Biochemist: The target is NsrR, an HTH-type transcriptional repressor from Bacteroidota, possibly just one domain of it: MFSKTCEYAIRALIFIAQKSKDGSRIGIKDISSGIDSPEYFIAKILQDLSRKGFVQSAKGPNGGFYMDDANLEQSVADIVREIDGDKLFSGCGLGLKECSEDHPCPIHNDFKHIRQEIKTMLEESRIQLFVENLDLKLTFLKQ

The starting design is a 64-residue minibinder: MSESEREYYLSRAEKAVRLAKKLGLDSKELEEFLKEAKENPKLTKAFAYAALFMFLLALFRSSG

Predicted complex (target, then binder):
């Protein structure tokens, strides 16, 4: 359904959004610790996302990652589309079951509707919206 | 927050619970957060987005 890269990207971006609110720049070591990811794995993801404009980075000894206003308004769908392509948003790209209009399975029409609902939910889910629940310790980014 | 804003956040969390059930994902934690969102008017947004976050994690992990 979704790649492991995509899950870690979302968790990292939310962590950076939370920790950079005060203008701080967040280093790879802190991000890796905060989401329980190997440093090499998350560093590669964030380098790619930074090059593509999904997160900001600053060089130098006080450098690190941060989120600007445009980055905070990005949706989960934007991140999924960048990392996993349009698979979620077409055909049976959710990985639930293979079916088609020509050979409908028992849940074909329900799956088509469910896929559209998931797409809309991801499109409406801005990165910044998940920060407050972390600050209140209702949810966690580790595991 | 206004009543219409509160209804919007609750509606999103309710949709997440419905989708989790349709997909066969564990919805218990989502339902607990939805209940808290309904019962805590000053924190409706935070609890609703906690439910949505748990839905996203379940969704991302269901393919593993």

How does it sit?

Structural biologist: Binder helix 3 makes most of the contact, from target Phe2 and Glu7 across to Phe130 and Leu138. Helix 1 lies along target Ile114 to Ser125. All structures and binding verdicts here come from computation, not experiment. Each mutant is compared with the parent, the best binder so far, which stays unless I say otherwise.

Biochemist: How does p.Arg61Glu stack up against the parent?

Structural biologist: Far behind in predicted binding. Arg61 forms a salt bridge with target Glu7 and a hydrogen bond to the target's Gln143 backbone. Glu61 holds no steady contact, and its negative charge probably repels Glu7.

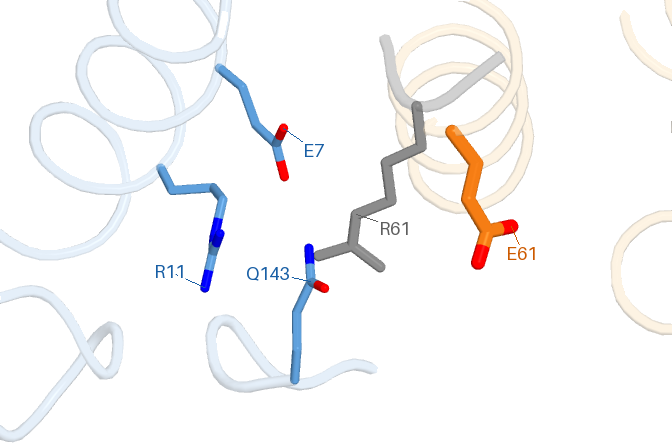
Binder p.Arg61Glu near target Glu7, Arg11 and Gln143, with the old side chain gray, the new one orange and target residues blue. In every panel, a dashed line is a polar contact in that particular model; only those that persist from model to model count as bonds in the text.

Biochemist: Does p.Arg12Gln + p.Phe60Asn reduce affinity?

Structural biologist: Yes, predicted affinity falls sharply, and the binder cannot be placed reliably. In the parent, Arg12 pairs with target Glu124, while Phe60 nestles against target Phe2, Ile10 and Val80. Small, polar asparagine seems ill suited to that greasy patch, but either mutation could contribute.

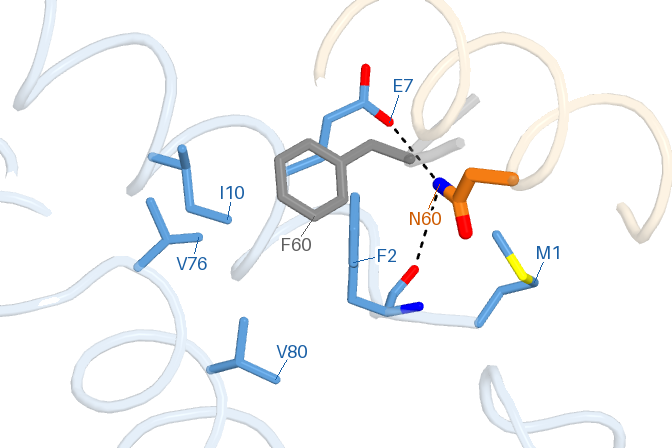
Binder p.Phe60Asn with target Phe2, Glu7, Ile10 and Val80.

Biochemist: Is p.Lys45Tyr + p.Leu59Val an upgrade?

Structural biologist: No, a large predicted downgrade, with no trustworthy pose. Lys45 only grazes the target, whereas Leu59 rests against target Met1, Phe2 and Ile118. Shorter valine may not reach them, though tyrosine could share the blame.

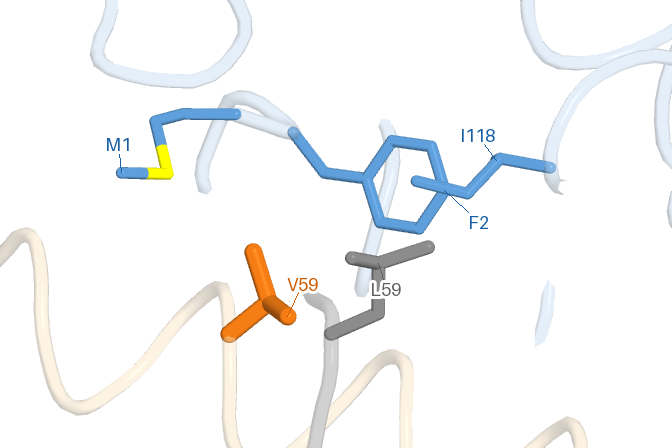
Binder p.Leu59Val with target Met1, Phe2 and Ile118.

Biochemist: With p.Gly64Gln as the only difference, would binding stay the same?

Structural biologist: No, it is predicted to increase. The terminal glycine has no lasting contact. Glutamine lies against target Ser3 and Lys4 and hydrogen-bonds to Glu7, plausibly anchoring the binder's end. Binder Met54 also gains contact with target Thr139. This mutant becomes the parent.

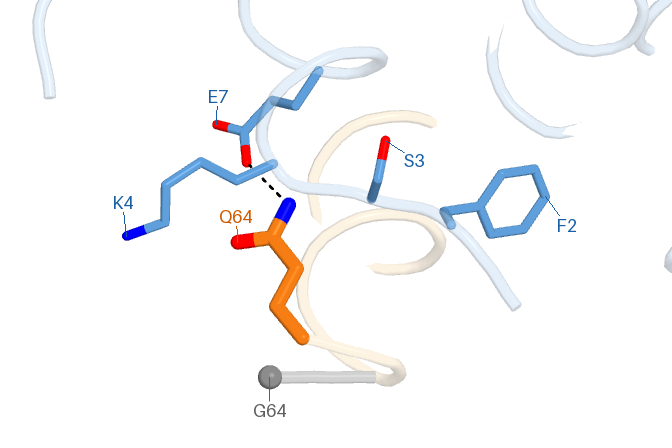
Binder p.Gly64Gln with target Ser3, Lys4 and Glu7.

Biochemist: Can you tell me whether p.Lys45Gln improves or worsens binding?

Structural biologist: It worsens predicted binding. Lysine merely brushes target Leu129 and Glu132, while glutamine hydrogen-bonds to target Asn133, so the contacts don't explain the drop. Losing a positive charge near Glu132 might matter.

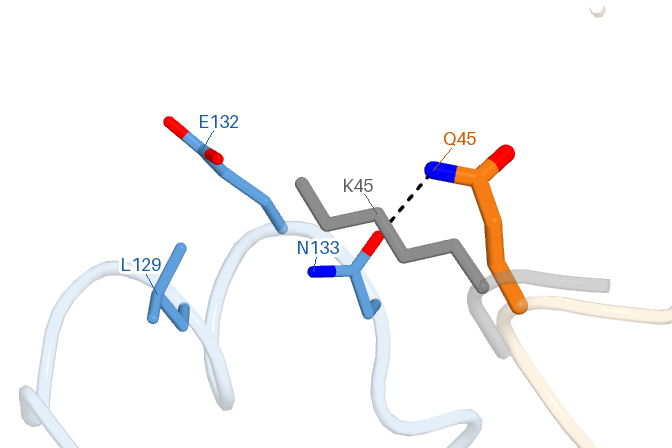
Binder p.Lys45Gln with target Leu129, Glu132 and Asn133.

Biochemist: Does p.Tyr8Phe + p.Met54Asn strengthen or weaken the complex?

Structural biologist: It weakens the modelled complex. Without its hydroxyl, binder residue 8 loses a faint contact with target Glu124, and Asn54 scarcely reaches target Thr139, where methionine packs. The two effects can't be separated.

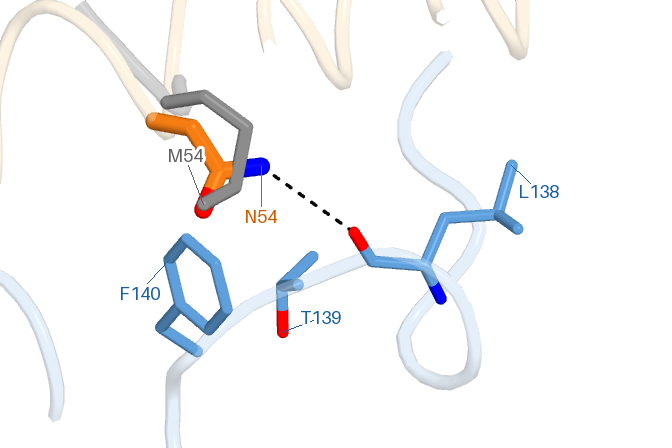
Binder p.Met54Asn with target Leu138, Thr139 and Phe140.

Biochemist: Where does p.Ala46Ser stand against the parent?

Structural biologist: Behind it, by prediction. Alanine sits against target Glu132; serine instead hydrogen-bonds to the target's Asn133 backbone. Binder Phe33 and Ala50 both lose target Leu138, so the new bond may come at the expense of hydrophobic packing.

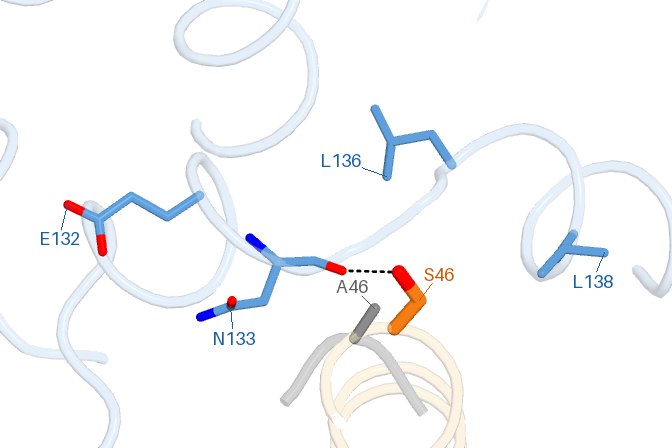
Binder p.Ala46Ser with target Glu132, Asn133 and Leu138.

Biochemist: Does p.Ala50Gly + p.Phe53Tyr lower affinity?

Structural biologist: Yes, computed affinity decreases. Gly50 gives up alanine's contacts with target Asn133 and Leu138. Tyr53 keeps target Ile14 and Phe130 but loses Thr139 and Leu141. Glycine may loosen the helix, or the hydroxyl may fit poorly.

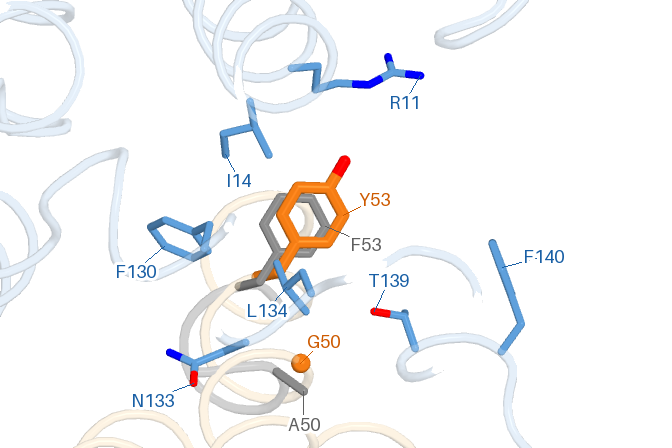
Binder p.Ala50Gly + p.Phe53Tyr with target Ile14, Phe130, Asn133 and Thr139.

Biochemist: Would p.Phe47Tyr be an upgrade?

Structural biologist: No, a predicted downgrade. Both rings lean on target Leu138, so the contacts offer no explanation.

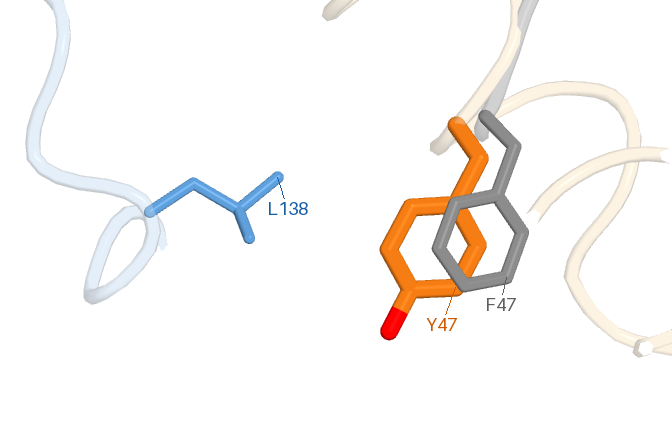
Binder p.Phe47Tyr beside target Leu138.

Biochemist: If only p.Arg12Gln + p.Leu52Val differed, would binding hold steady?

Structural biologist: No, it is expected to increase. Gln12 gives up arginine's salt bridge but still hydrogen-bonds to target Glu124. Leu52 hardly touches the target, whereas Val52 packs against target Met121 and Phe130, and binder Leu56 shifts from Phe130 to Leu122. Neither mutation alone can claim the gain, but tolerating Gln12 casts suspicion on Asn60 in the earlier pair. This is the new parent.

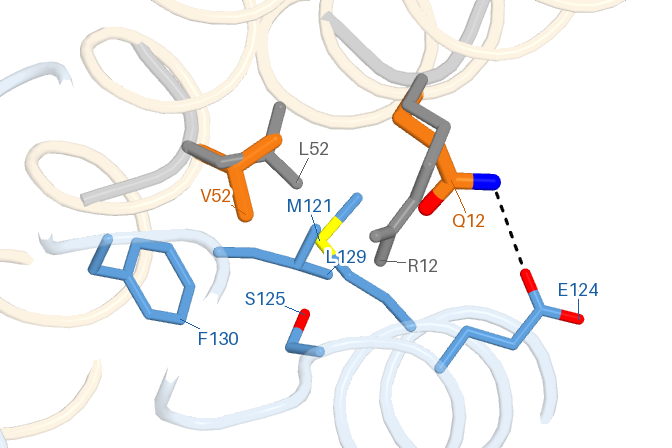
Binder p.Arg12Gln + p.Leu52Val with target Met121, Glu124 and Phe130.

Biochemist: Does p.Phe47Met + p.Val52Leu improve binding or worsen it?

Structural biologist: It greatly worsens predicted binding. Met47 loses the ring's contact with target Leu138, as does binder Phe33. Leu52 keeps valine's partners, target Met121 and Phe130. That points toward the missing ring, without clearing leucine.

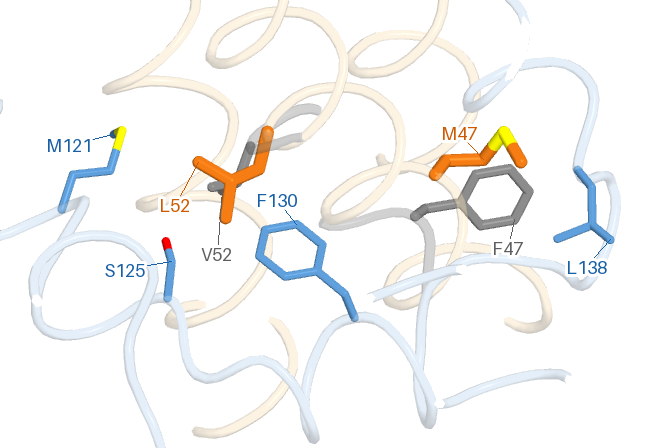
Binder p.Phe47Met + p.Val52Leu with target Met121, Phe130 and Leu138.

Biochemist: Is the complex stronger or weaker with p.Ala50Tyr + p.Leu59Trp?

Structural biologist: Much weaker, as modelled. Tyr50 trades target Asn133 and Leu138 for Leu136 and Phe140. Trp59 keeps target Phe2 and Ile118 and adds Leu88, Leu94 and Leu122. Yet binder Phe33 and Phe47 lose target Leu138, suggesting that the added bulk disturbs the fit.

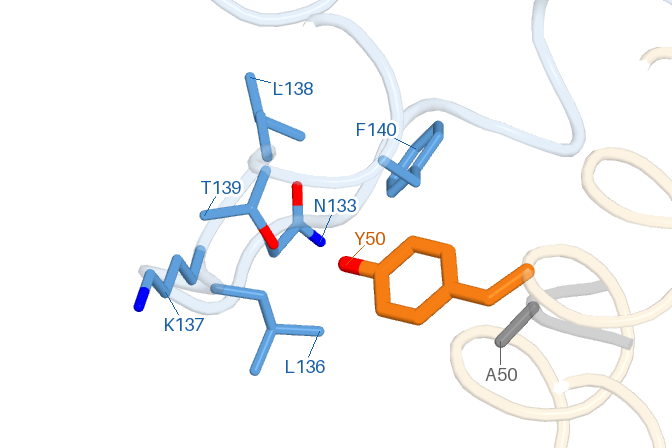
Binder p.Ala50Tyr with target Asn133, Leu136, Leu138 and Phe140.

Biochemist: How does p.Lys22Met compare with the parent?

Structural biologist: Roughly level in predicted binding. Methionine preserves the packing against target Ile114 but drops lysine's salt bridge to target Glu117, which apparently adds little.

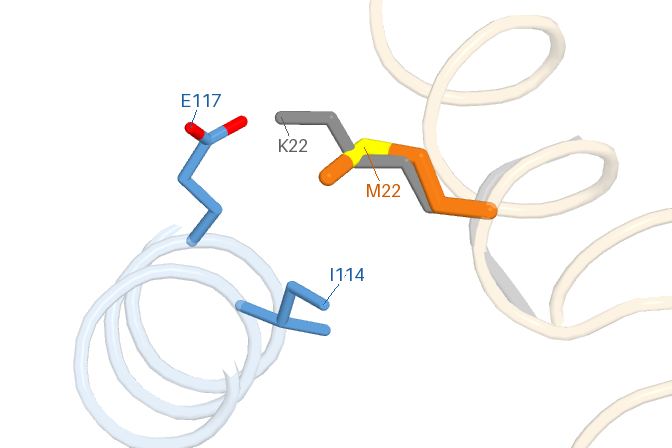
Binder p.Lys22Met with target Ile114 and Glu117.

Biochemist: Does p.Phe47Tyr reduce affinity in the present parent?

Structural biologist: No, predicted affinity seems steady. Either ring again meets target Leu138. The same mutation cost something earlier, so its effect may depend on the surrounding sequence.

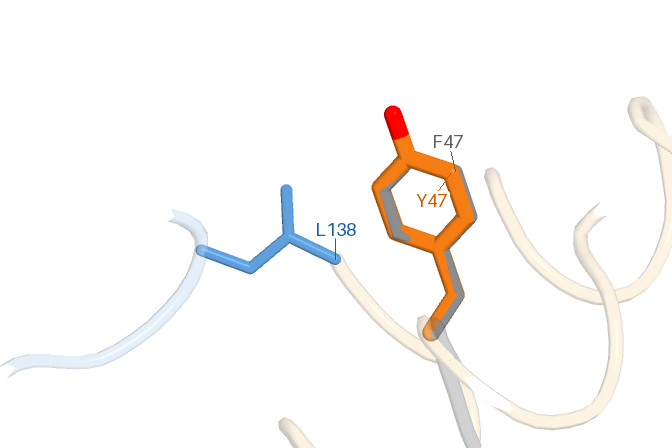
Binder p.Phe47Tyr against target Leu138.

Biochemist: Does p.Ala46Lys + p.Gln64Met count as an upgrade?

Structural biologist: No, a computed downgrade. Lys46 keeps target Glu132 and adds Asn133, but binder Phe33 and Phe47 leave target Leu138. Met64 loses glutamine's hydrogen bond to target Glu7 and only skims Met1 and Leu94. Either mutation could be responsible.

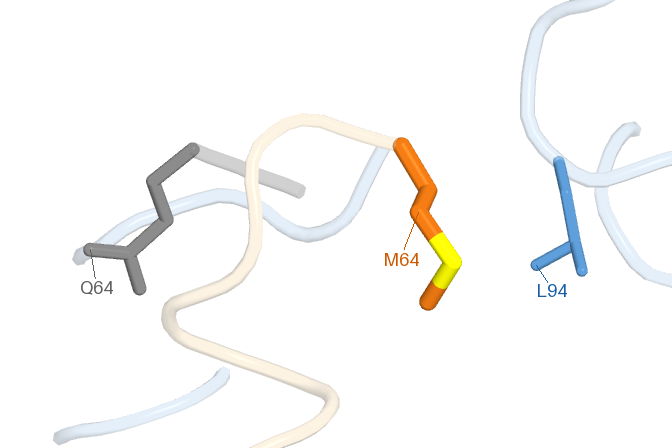
Binder p.Gln64Met near target Leu94, with the old binder laid onto the new pose.

Biochemist: Would binding remain the same with just p.Tyr49Leu?

Structural biologist: No, it is predicted to decrease. Leucine retains target Leu129 and Phe130 and adds Asn133, but binder Phe33 loses target Leu138 and binder Leu19 loses target Ile118. The broad ring may seat the binder better.

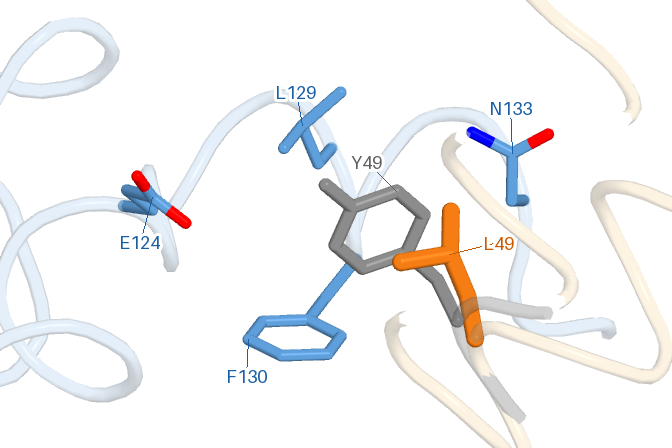
Binder p.Tyr49Leu with target Leu129, Phe130 and Asn133.

Biochemist: Can you say whether p.Phe55Ala helps or harms binding?

Structural biologist: Neither; the prediction looks neutral. Alanine loses the ring's contact with target Met121, but binder Leu56 moves against that methionine, perhaps compensating.

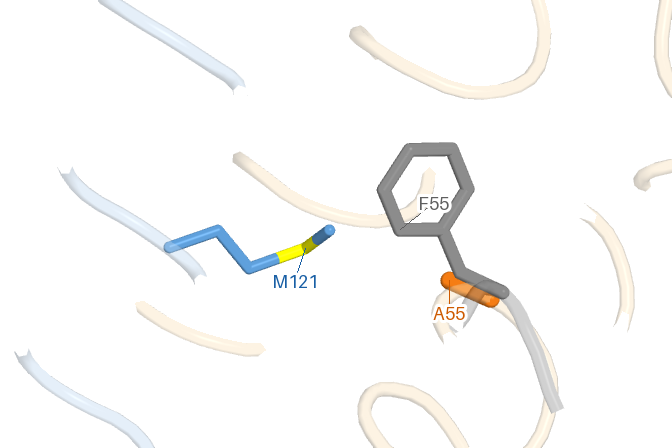
Binder p.Phe55Ala beside target Met121.

Biochemist: Does p.Leu19Pro + p.Phe55Leu strengthen the complex or weaken it?

Structural biologist: It is predicted to weaken it severely, leaving no dependable pose. In the parent, Leu19 lies against target Glu117 and Ile118, and Phe55 against target Met121. Since position 55 tolerates alanine, proline disrupting helix 1 is the likelier cause.

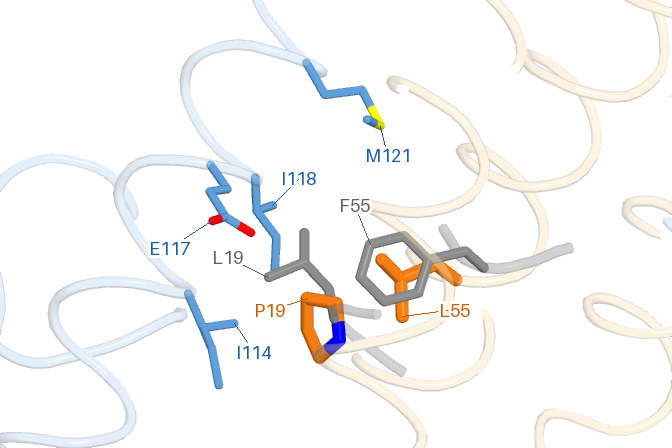
Binder p.Leu19Pro + p.Phe55Leu with target Glu117, Ile118 and Met121.

Biochemist: Which design comes out best overall?

Structural biologist: The one carrying p.Arg12Gln + p.Leu52Val + p.Gly64Gln, with a confidently modelled interface and better predicted binding than the start: MSESEREYYLSQAEKAVRLAKKLGLDSKELEEFLKEAKENPKLTKAFAYAAVFMFLLALFRSSQ

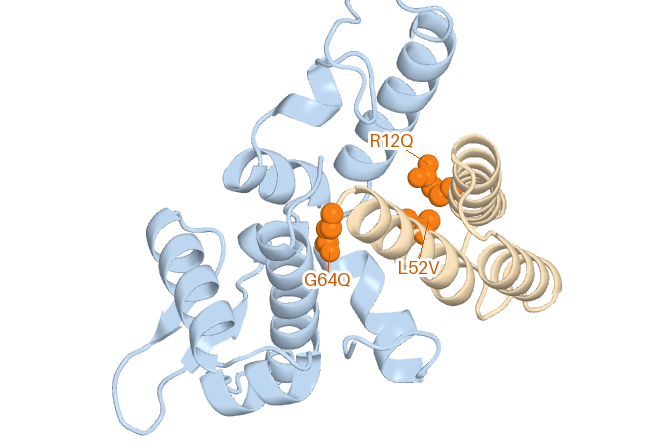
The final complex, target pale blue and binder pale orange, with side chains that differ from the start as orange spheres.

Biochemist: What does this target want from a binder?

Structural biologist: The predictions favor a hydrophobic helix 3 with polar anchors at its end: binder Arg61 and Gln64, both engaging target Glu7. On evidence from paired mutations, they favor Leu59 and Phe60 against target Phe2, Phe53 against target Ile14 and Phe130, and compact Val52 by target Met121. They also prefer aromatic rings at binder positions 47 and 49 and small alanines at 46 and 50; many weaker mutants disturb the packing around target Leu138. In binder helix 1, Leu19 covers target Ile118, and neutral Gln12 can serve target Glu124. Binder positions 22 and 55 look more forgiving.

The predictions argue against negative charge at binder position 61 and, less directly, against a small polar residue at 60, extra bulk at 50 and 59 together, and proline in helix 1. An added hydrogen bond alone does not assure better predicted binding.